Nanobody design against an Actinomycetes SH3 domain-containing protein

The target was an SH3 domain-containing protein from Actinomycetes, possibly a single domain of it: MAGSRVSRKVLRTVGMSLAAVGLAAGANLVTATAGSAAAAISCSGWGHSNKDAGEGYSKGTYALKTGPYAACGNVGGGQTYSGTHLYYHCYVINDYGNSWTYARIDGSSAAGWFSDDNLDDGGALAPC

The starting nanobody, numbered sequentially along the chain, was: EVQLVESGGGLVQAGGSLRLSCVASGIDIGDDLLAWYRQPPGNERDWVATILGDRTVYADSVKGRFTVSRDNAKNTLYLQMNSLEPEDTATYYCWDKYYDIWGQGTLVTVSS

In silico complex, binder last:
């Protein structure tokens, strides 16, 4: 059973808090969000190890990523479809507060980061 | 205020057992991802176990000896620790992932 919670209670944990957007005063404020504290994301250097014997299924057409962000590149051979079976290794919480599982596609050597929101059971439970 | 409070730590001889409790207030922990971590003296904090719904996962060093569980009526997370070893000596913390809150910790000392 997927453990996806409606709000996930994580809206407040996104590193780019919406509060940074809507500012000051005012109404109709056109704030150039100059250099909002968006950290430079890194698509490499995220440690992982096979700590989780869990497994699950992709909810749809997505790709394993080279890092735990949607903006990272796709891992070759890492495309999934609804029902694609994955073996979990571990998870991280990225700089935006979103959790991503490092996983391998069943029957393949393709491994990479996959958003927990796109997994039927919410992803790995062992942190990396 | 939202709080997690651990209790049940203490001094125990090797081979013994302890049951730790983590009582939540200000939130309903029901279906949250909850975890136990421990910090041995002079060392970094290590993950011990996670529970989400009916799913549980354990660090290799504690598999078969520790059991995580929850009692939603008491809003409490438990860690049953059996066959304790001196290497289990640590301050134990509970964590609620969705609120990103930690308890204050409870010290477990395992003597030979």
């Amino acid at each position: 059973m997927a453990g996806s919670r409606v709000s996930r209670k994580v809206l407040r944990t996104v590193g780019m808090s919406l509060a940074a957007v809507g500012l000051a005063a005012g109404a109709n404020l056109v704030t150039a969000t100059a250099g909002s504290a968006a950290a430079a994301i890194s698509c490499s250097g995220w440690g992982h190890s096979n700590k989780d014997a869990g497994e699950g299924y992709s909810k749809g057409t997505y790709a394993l990523k080279t890092g735990p962000y949607a903006a990272c590149g796709n891992v070759g051979g890492g495309q999934t479809y609804s029902g694609t079976h994955l073996y979990y290794h571990c998870y991280v919480i990225n700089d935006y507060g979103n959790s991503w599982t490092y996983a391998r596609i069943d029957g393949s050597s393709a491994a990479g980061w996959f958003s927990d929101d796109n997994l039927d059971d919410g992803g790995a439970l062992a942190p990396c | 205020e939202v709080q997690l409070v651990e209790s049940g730590g203490g001094l125990v001889q090797a081979g013994g057992s302890l049951r730790l409790s983590c009582v939540a207030s200000g939130i309903d922990i029901g279906d949250d991802l909850l975890a136990w971590y421990r910090q041995p003296p002079g060392n970094e904090r290590d993950w011990v176990a996670t529970i989400l719904g009916d799913r549980t996962v354990y660090a290799d060093s504690v598999k078969g000896r520790f059991t995580v569980s929850r009692d939603n009526a008491k809003n409490t997370l438990y860690l049953q620790m059996n066959s304790l070893e001196p290497e289990d000596t640590a301050t134990y913390y509970c964590w609620d992932k969705y609120y990103d809150i930690w308890g204050q910790g409870t010290l477990v000392t395992v003597s030979s």

All structures were modeled, so every effect on binding is a prediction and not a measurement.

The first candidate carried L52F in CDR2, where the leucine had packed against L125 in a target loop. Predicted binding was greatly reduced. The variant could not be placed reliably on the target, possibly because a rigid aromatic ring did not fit where leucine had. The starting design remained the parent sequence.

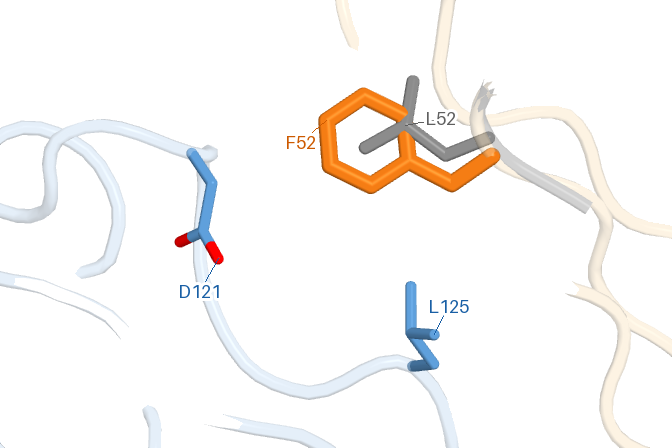
L52F near target D121 and L125, with the old side chain in gray, the new one in orange and target residues in blue. Each close-up shows one of several predicted models, with close polar atoms joined by dashes; the discussion ignores those that don't recur across predictions.

Y99W enlarged a CDR3 tyrosine that had only grazed target R12. The mutation was expected to reduce affinity and was dropped. No dependable model of the complex emerged, and the larger indole may have been hard to accommodate at the edge of the interface.

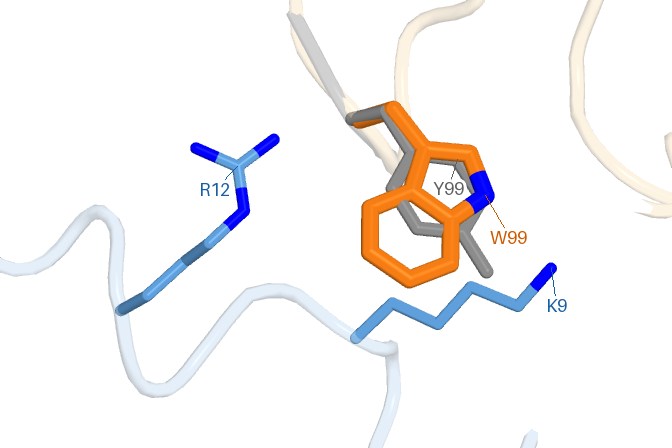
Y99W, overlaid on the parent's pose, near target K9 and R12.

In CDR1, L33F replaced a leucine that made only glancing contact with target L125. Predicted binding was greatly improved. The nanobody shifted its pose, and F33 packed against both L125 and Y91, a strand residue of the target. The ring probably filled hydrophobic space that leucine had left open. This candidate became the parent sequence.

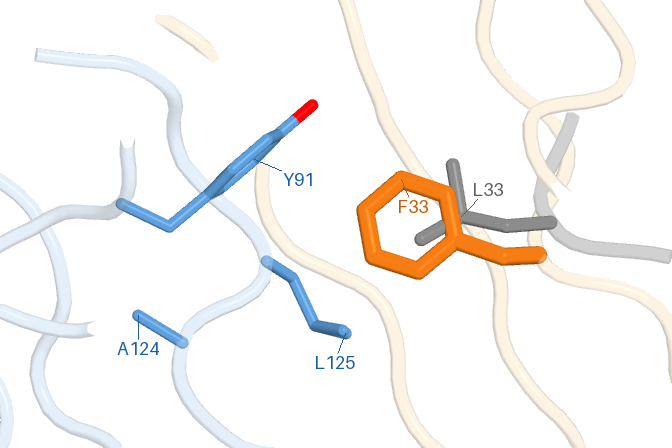
L33F with target Y91, A124 and L125.

The next candidate combined I29W, R55S, W95Y and D100W. In CDR2, R55 had hydrogen-bonded to the backbone of target D121 and G123, formed a salt bridge with D121 and packed against D121 and L125. In CDR3, W95 had rested on target I93 and D100 had brushed target R8, while I29 in CDR1 had no stable contact. The set was predicted to be severely damaging and was discarded. Its binding mode was unresolved. Lost polar bonds, a smaller ring against I93 or the added tryptophans could each have contributed.

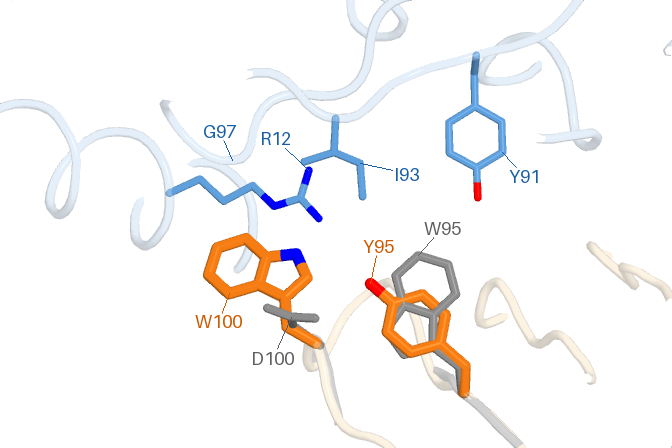
D100W and W95Y, overlaid on the parent's pose, near target R12, Y91, I93 and G97.

D32R, R55I, D96E and Y99L were introduced together. Of the original residues, only R55 had engaged the target steadily in this parent, through D121, G123 and L125. Predicted binding was essentially unchanged, and the parent sequence was kept. In a shifted pose, I55 still packed against L125 but made none of arginine's polar bonds, the other new residues found no lasting partners, and binder K97 lost its packing on target I93. The arginine's bonds therefore seemed dispensable in this combination, perhaps because isoleucine preserved the hydrophobic contact.

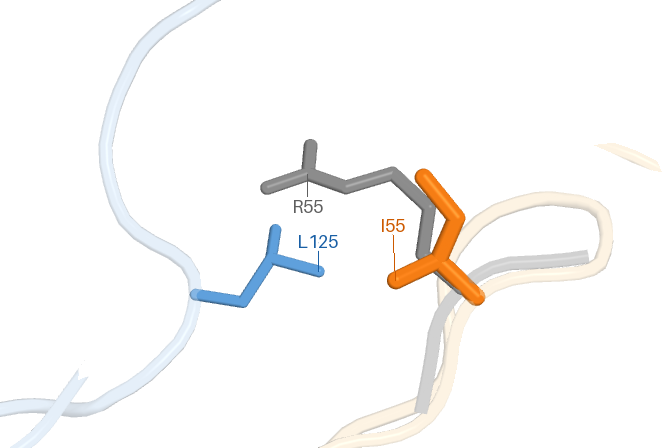
R55I beside target L125, with the parent overlaid on the new pose.

Another candidate carried I29Y, G30M, T50F and Y98W. T50 in CDR2 had packed against target L125 and hydrogen-bonded to its backbone, and Y98 in CDR3 had lain against target R5. Neither CDR1 residue had a steady contact. This combination was expected to reduce affinity sharply and was set aside. The model gave no trustworthy arrangement for it. Phenylalanine lacks threonine's hydroxyl and needs far more room, which made T50F a plausible cause, though not an isolated one.

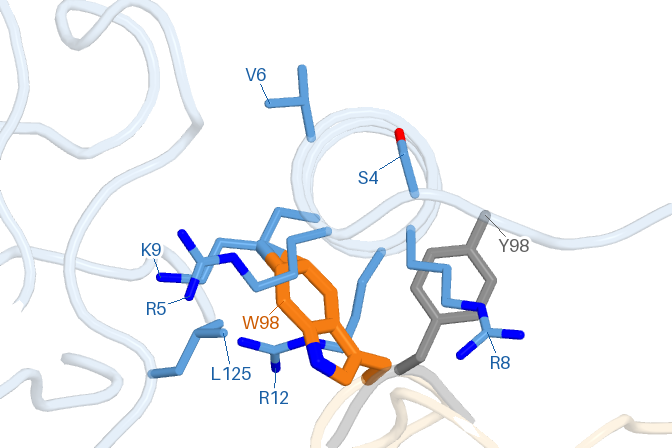
Y98W among target residues including R5, R8, K9 and R12.

D32G, T50I, L52F and K97H came next. T50 and L52 had both contacted target L125, K97 in CDR3 had packed along target I93 and hydrogen-bonded to target S99, and D32 had no regular partner. Predicted binding was much reduced, so the parent sequence stood. The complex was too uncertain to assign contacts. L52F had already been unfavorable alone, and the other mutations may have added to the cost by removing the threonine hydroxyl and shortening the reach of position 97.

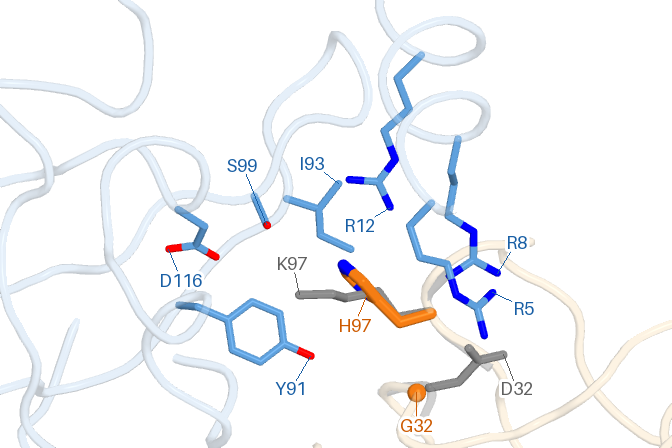
K97H and D32G, overlaid on the parent's pose, near target residues including R5, I93, S99 and D116.

F33W enlarged the CDR1 ring that sat against target Y91 and L125. It was predicted to be highly damaging, and phenylalanine was retained. W33 kept both contacts and also reached target A124, so the contacts alone did not explain the result. With leucine and tryptophan both ranking well below phenylalanine, the site appeared to select for a particular size and shape.

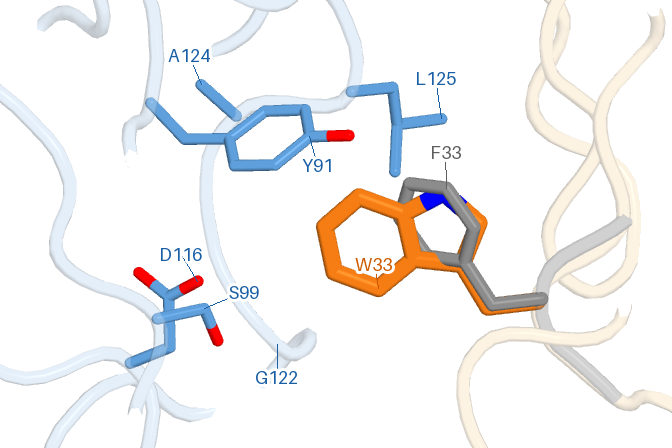
F33W with nearby target residues, including Y91, A124 and L125.

The pair V57Y and K97Y altered a CDR2 valine that packed on target L125 and the lysine that contacted target I93 and S99. A large reduction in affinity was expected, and neither mutation was kept. No convincing pose was found. Tyrosine may have crowded position 57, or failed to replace lysine's flexible chain and charged tip at position 97.

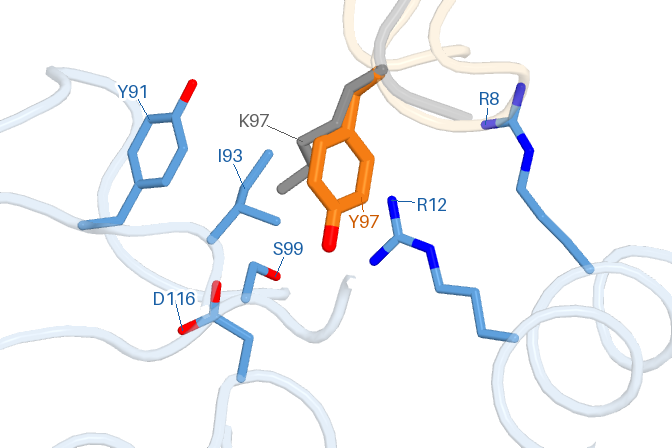
K97Y, overlaid on the parent's pose, near target residues including Y91, I93, S99 and D116.

One candidate joined F33L, T50N, L52F and D96Y. F33, T50 and L52 had all packed against target L125, with F33 also touching Y91 and T50 bonding to the L125 backbone. D96 in CDR3 had no consistent contact. Predicted binding was strongly reduced, and the candidate was abandoned. Its placement on the target was unreliable. It undid the favorable L33F and repeated L52F, so the result said little about T50N or D96Y.

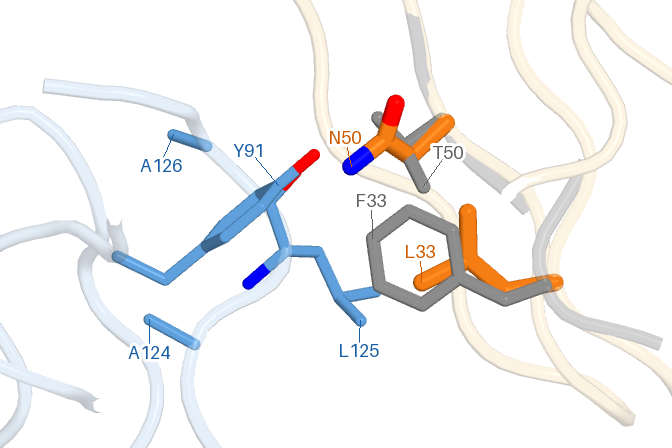
T50N and F33L, overlaid on the parent's pose, near target Y91, A124, L125 and A126.

T50K was paired with Y98F, changing the threonine bonded to the backbone of target L125 and the tyrosine that lay against target R5. The pair was predicted to be very damaging and was not carried forward. Again the model settled on no credible complex. Y98F removed only a hydroxyl, so a long, charged lysine beside hydrophobic L125 seemed the likelier problem, although neither mutation was tested alone.

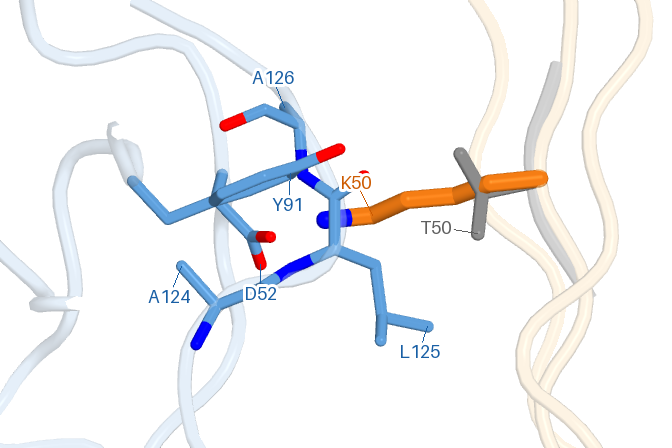
T50K, overlaid on the parent's pose, near target D52, Y91, A124, L125 and A126.

L52V, V57Y, K97H and Y99W formed another set. L52 and V57 had packed against target L125, K97 had engaged target I93 and S99, and Y99 had no steady contact in this parent. These mutations were expected to reduce affinity substantially, leaving the parent sequence in place. No reliable contacts could be read from the model. Y99W had been unfavorable alone, and V57Y and K97H had each appeared in poorly ranked combinations, so the effect of the smaller valine at position 52 remained unknown.

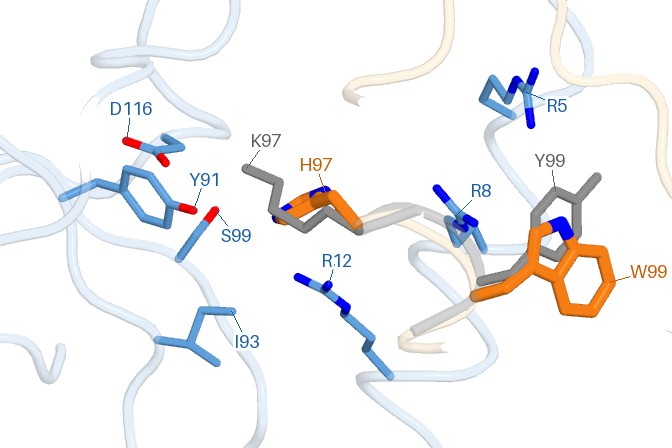
K97H and Y99W, overlaid on the parent's pose, near target residues including R12, I93, S99 and D116.

D28T in CDR1 and G53N in CDR2 changed residues that had no persistent contact with the target. Together they were predicted to be advantageous, and this candidate became the parent sequence. Neither new side chain made a steady contact either, so the interface offered no direct explanation. An effect on loop shape or overall charge was possible.

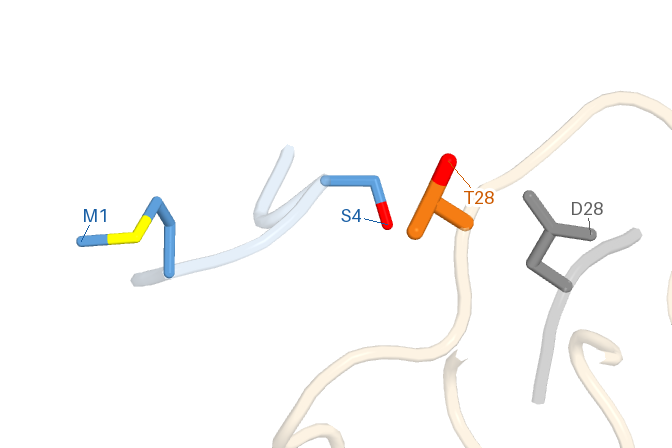
D28T near target M1 and S4.

T28I and Y98T were then applied. T28 had no regular target partner, while Y98 had packed against target R5. The pair was predicted to be tolerated, with no clear gain, and was not adopted. The pose shifted, and neither I28 nor T98 held a contact, suggesting that the packing on R5 contributed little.

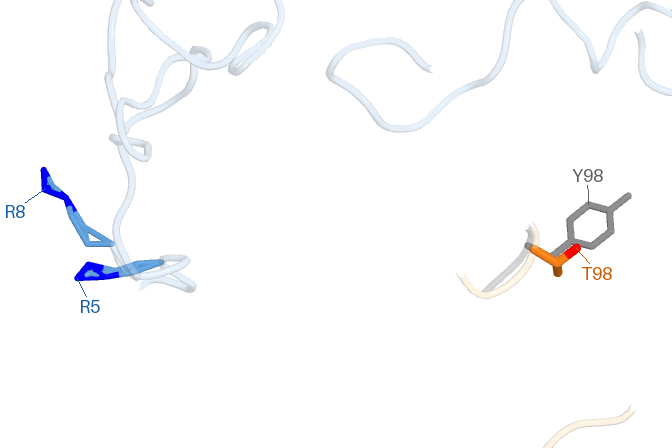
Y98T near target R5 and R8.

A further candidate combined D32L, V57A, Y99N and D100N. V57 had packed against target D52 and L125, D32 had grazed target R5, Y99 had grazed target R5 and R8, and D100 had no stable partner. The set was expected to enhance affinity and became the parent sequence. In the shifted pose, A57 still touched L125, N100 brushed target R12, and L32 and N99 had no steady contacts. Binder K97 gained packing against target Y91. Smaller side chains at 57 and 99, or the removal of negative charge, may have let the nanobody seat better, but no single mutation could be credited.

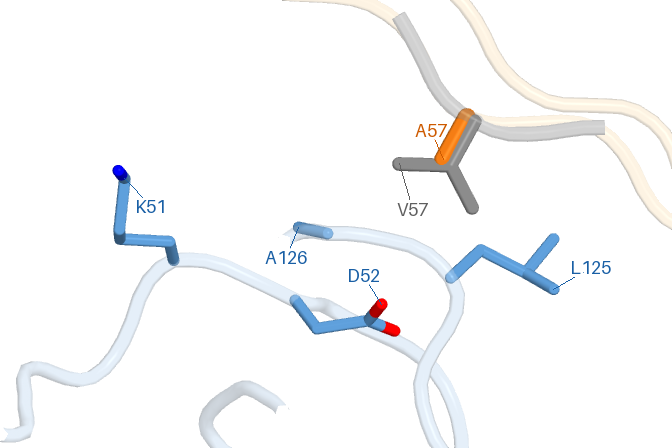
V57A near target K51, D52, L125 and A126.

N53G and Y98T restored the CDR2 glycine and shortened the CDR3 tyrosine, neither residue having a steady contact in this parent. Predicted binding was about the same, so the parent sequence was retained. The new residues also stayed out of regular contact, while a shift in pose brought binder W95 against target V6. The result hinted that N53 was not essential to the earlier gain, though Y98T complicated the comparison.

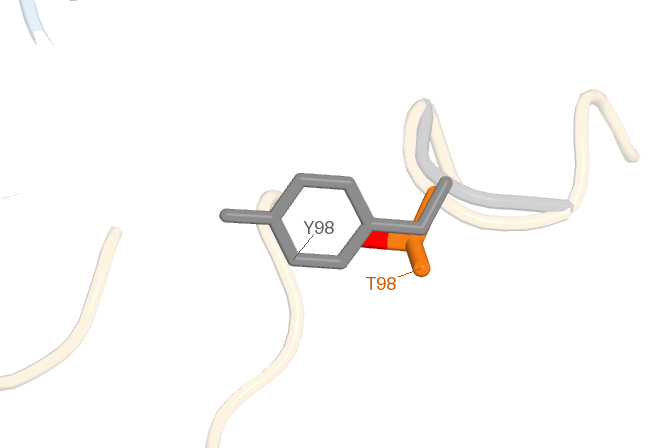
Y98T, with the parent overlaid on the new pose and no target residue close enough to be drawn.

The best design carried D28T, D32L, L33F, G53N, V57A, Y99N and D100N. Its interface was modeled with confidence, and its predicted binding was greatly improved over the start. Its sequence was: EVQLVESGGGLVQAGGSLRLSCVASGITIGDLFLAWYRQPPGNERDWVATILNDRTAYADSVKGRFTVSRDNAKNTLYLQMNSLEPEDTATYYCWDKYNNIWGQGTLVTVSS

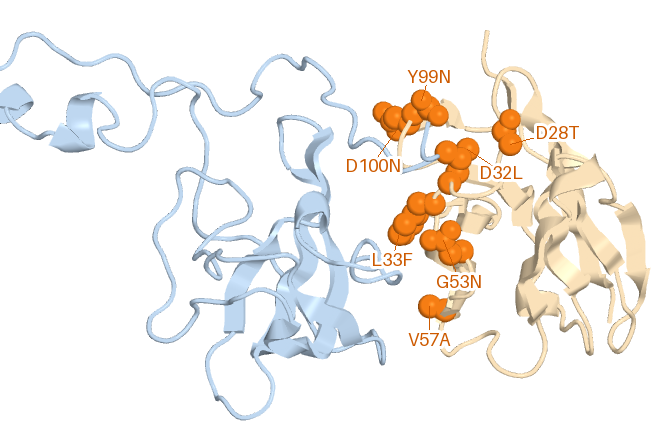
The final complex, with the target in pale blue, the nanobody in pale orange and side chains that differ from the start as orange spheres.

Overall, the predictions favored a closely fitted, largely hydrophobic surface around target L125, made by binder F33, T50, L52, R55 and A57, with framework W47 covering target A126 and P127. Phenylalanine was the best residue tried at 33, where it spanned target Y91 and L125. Position 50 appeared to suit a small side chain able to hydrogen-bond to the L125 backbone, position 52 suited leucine, and position 57 accepted valine or alanine. R55 added polar bonds to target D121 and G123, although isoleucine was tolerated there in one combination.

On the target's strands, the favored designs kept binder W95 against I93 and a long, positively charged side chain at 97. In the final model, K97 packed on target Y91 and I93, hydrogen-bonded to target S99 and formed a salt bridge with D116 in a target helix. Contacts with target R5 and R8 seemed optional. The predictions argued most directly against tryptophan at binder positions 33 and 99 and phenylalanine at 52. Replacing T50 or K97, or putting tyrosine at 57, also accompanied large predicted losses, though only ever alongside other mutations.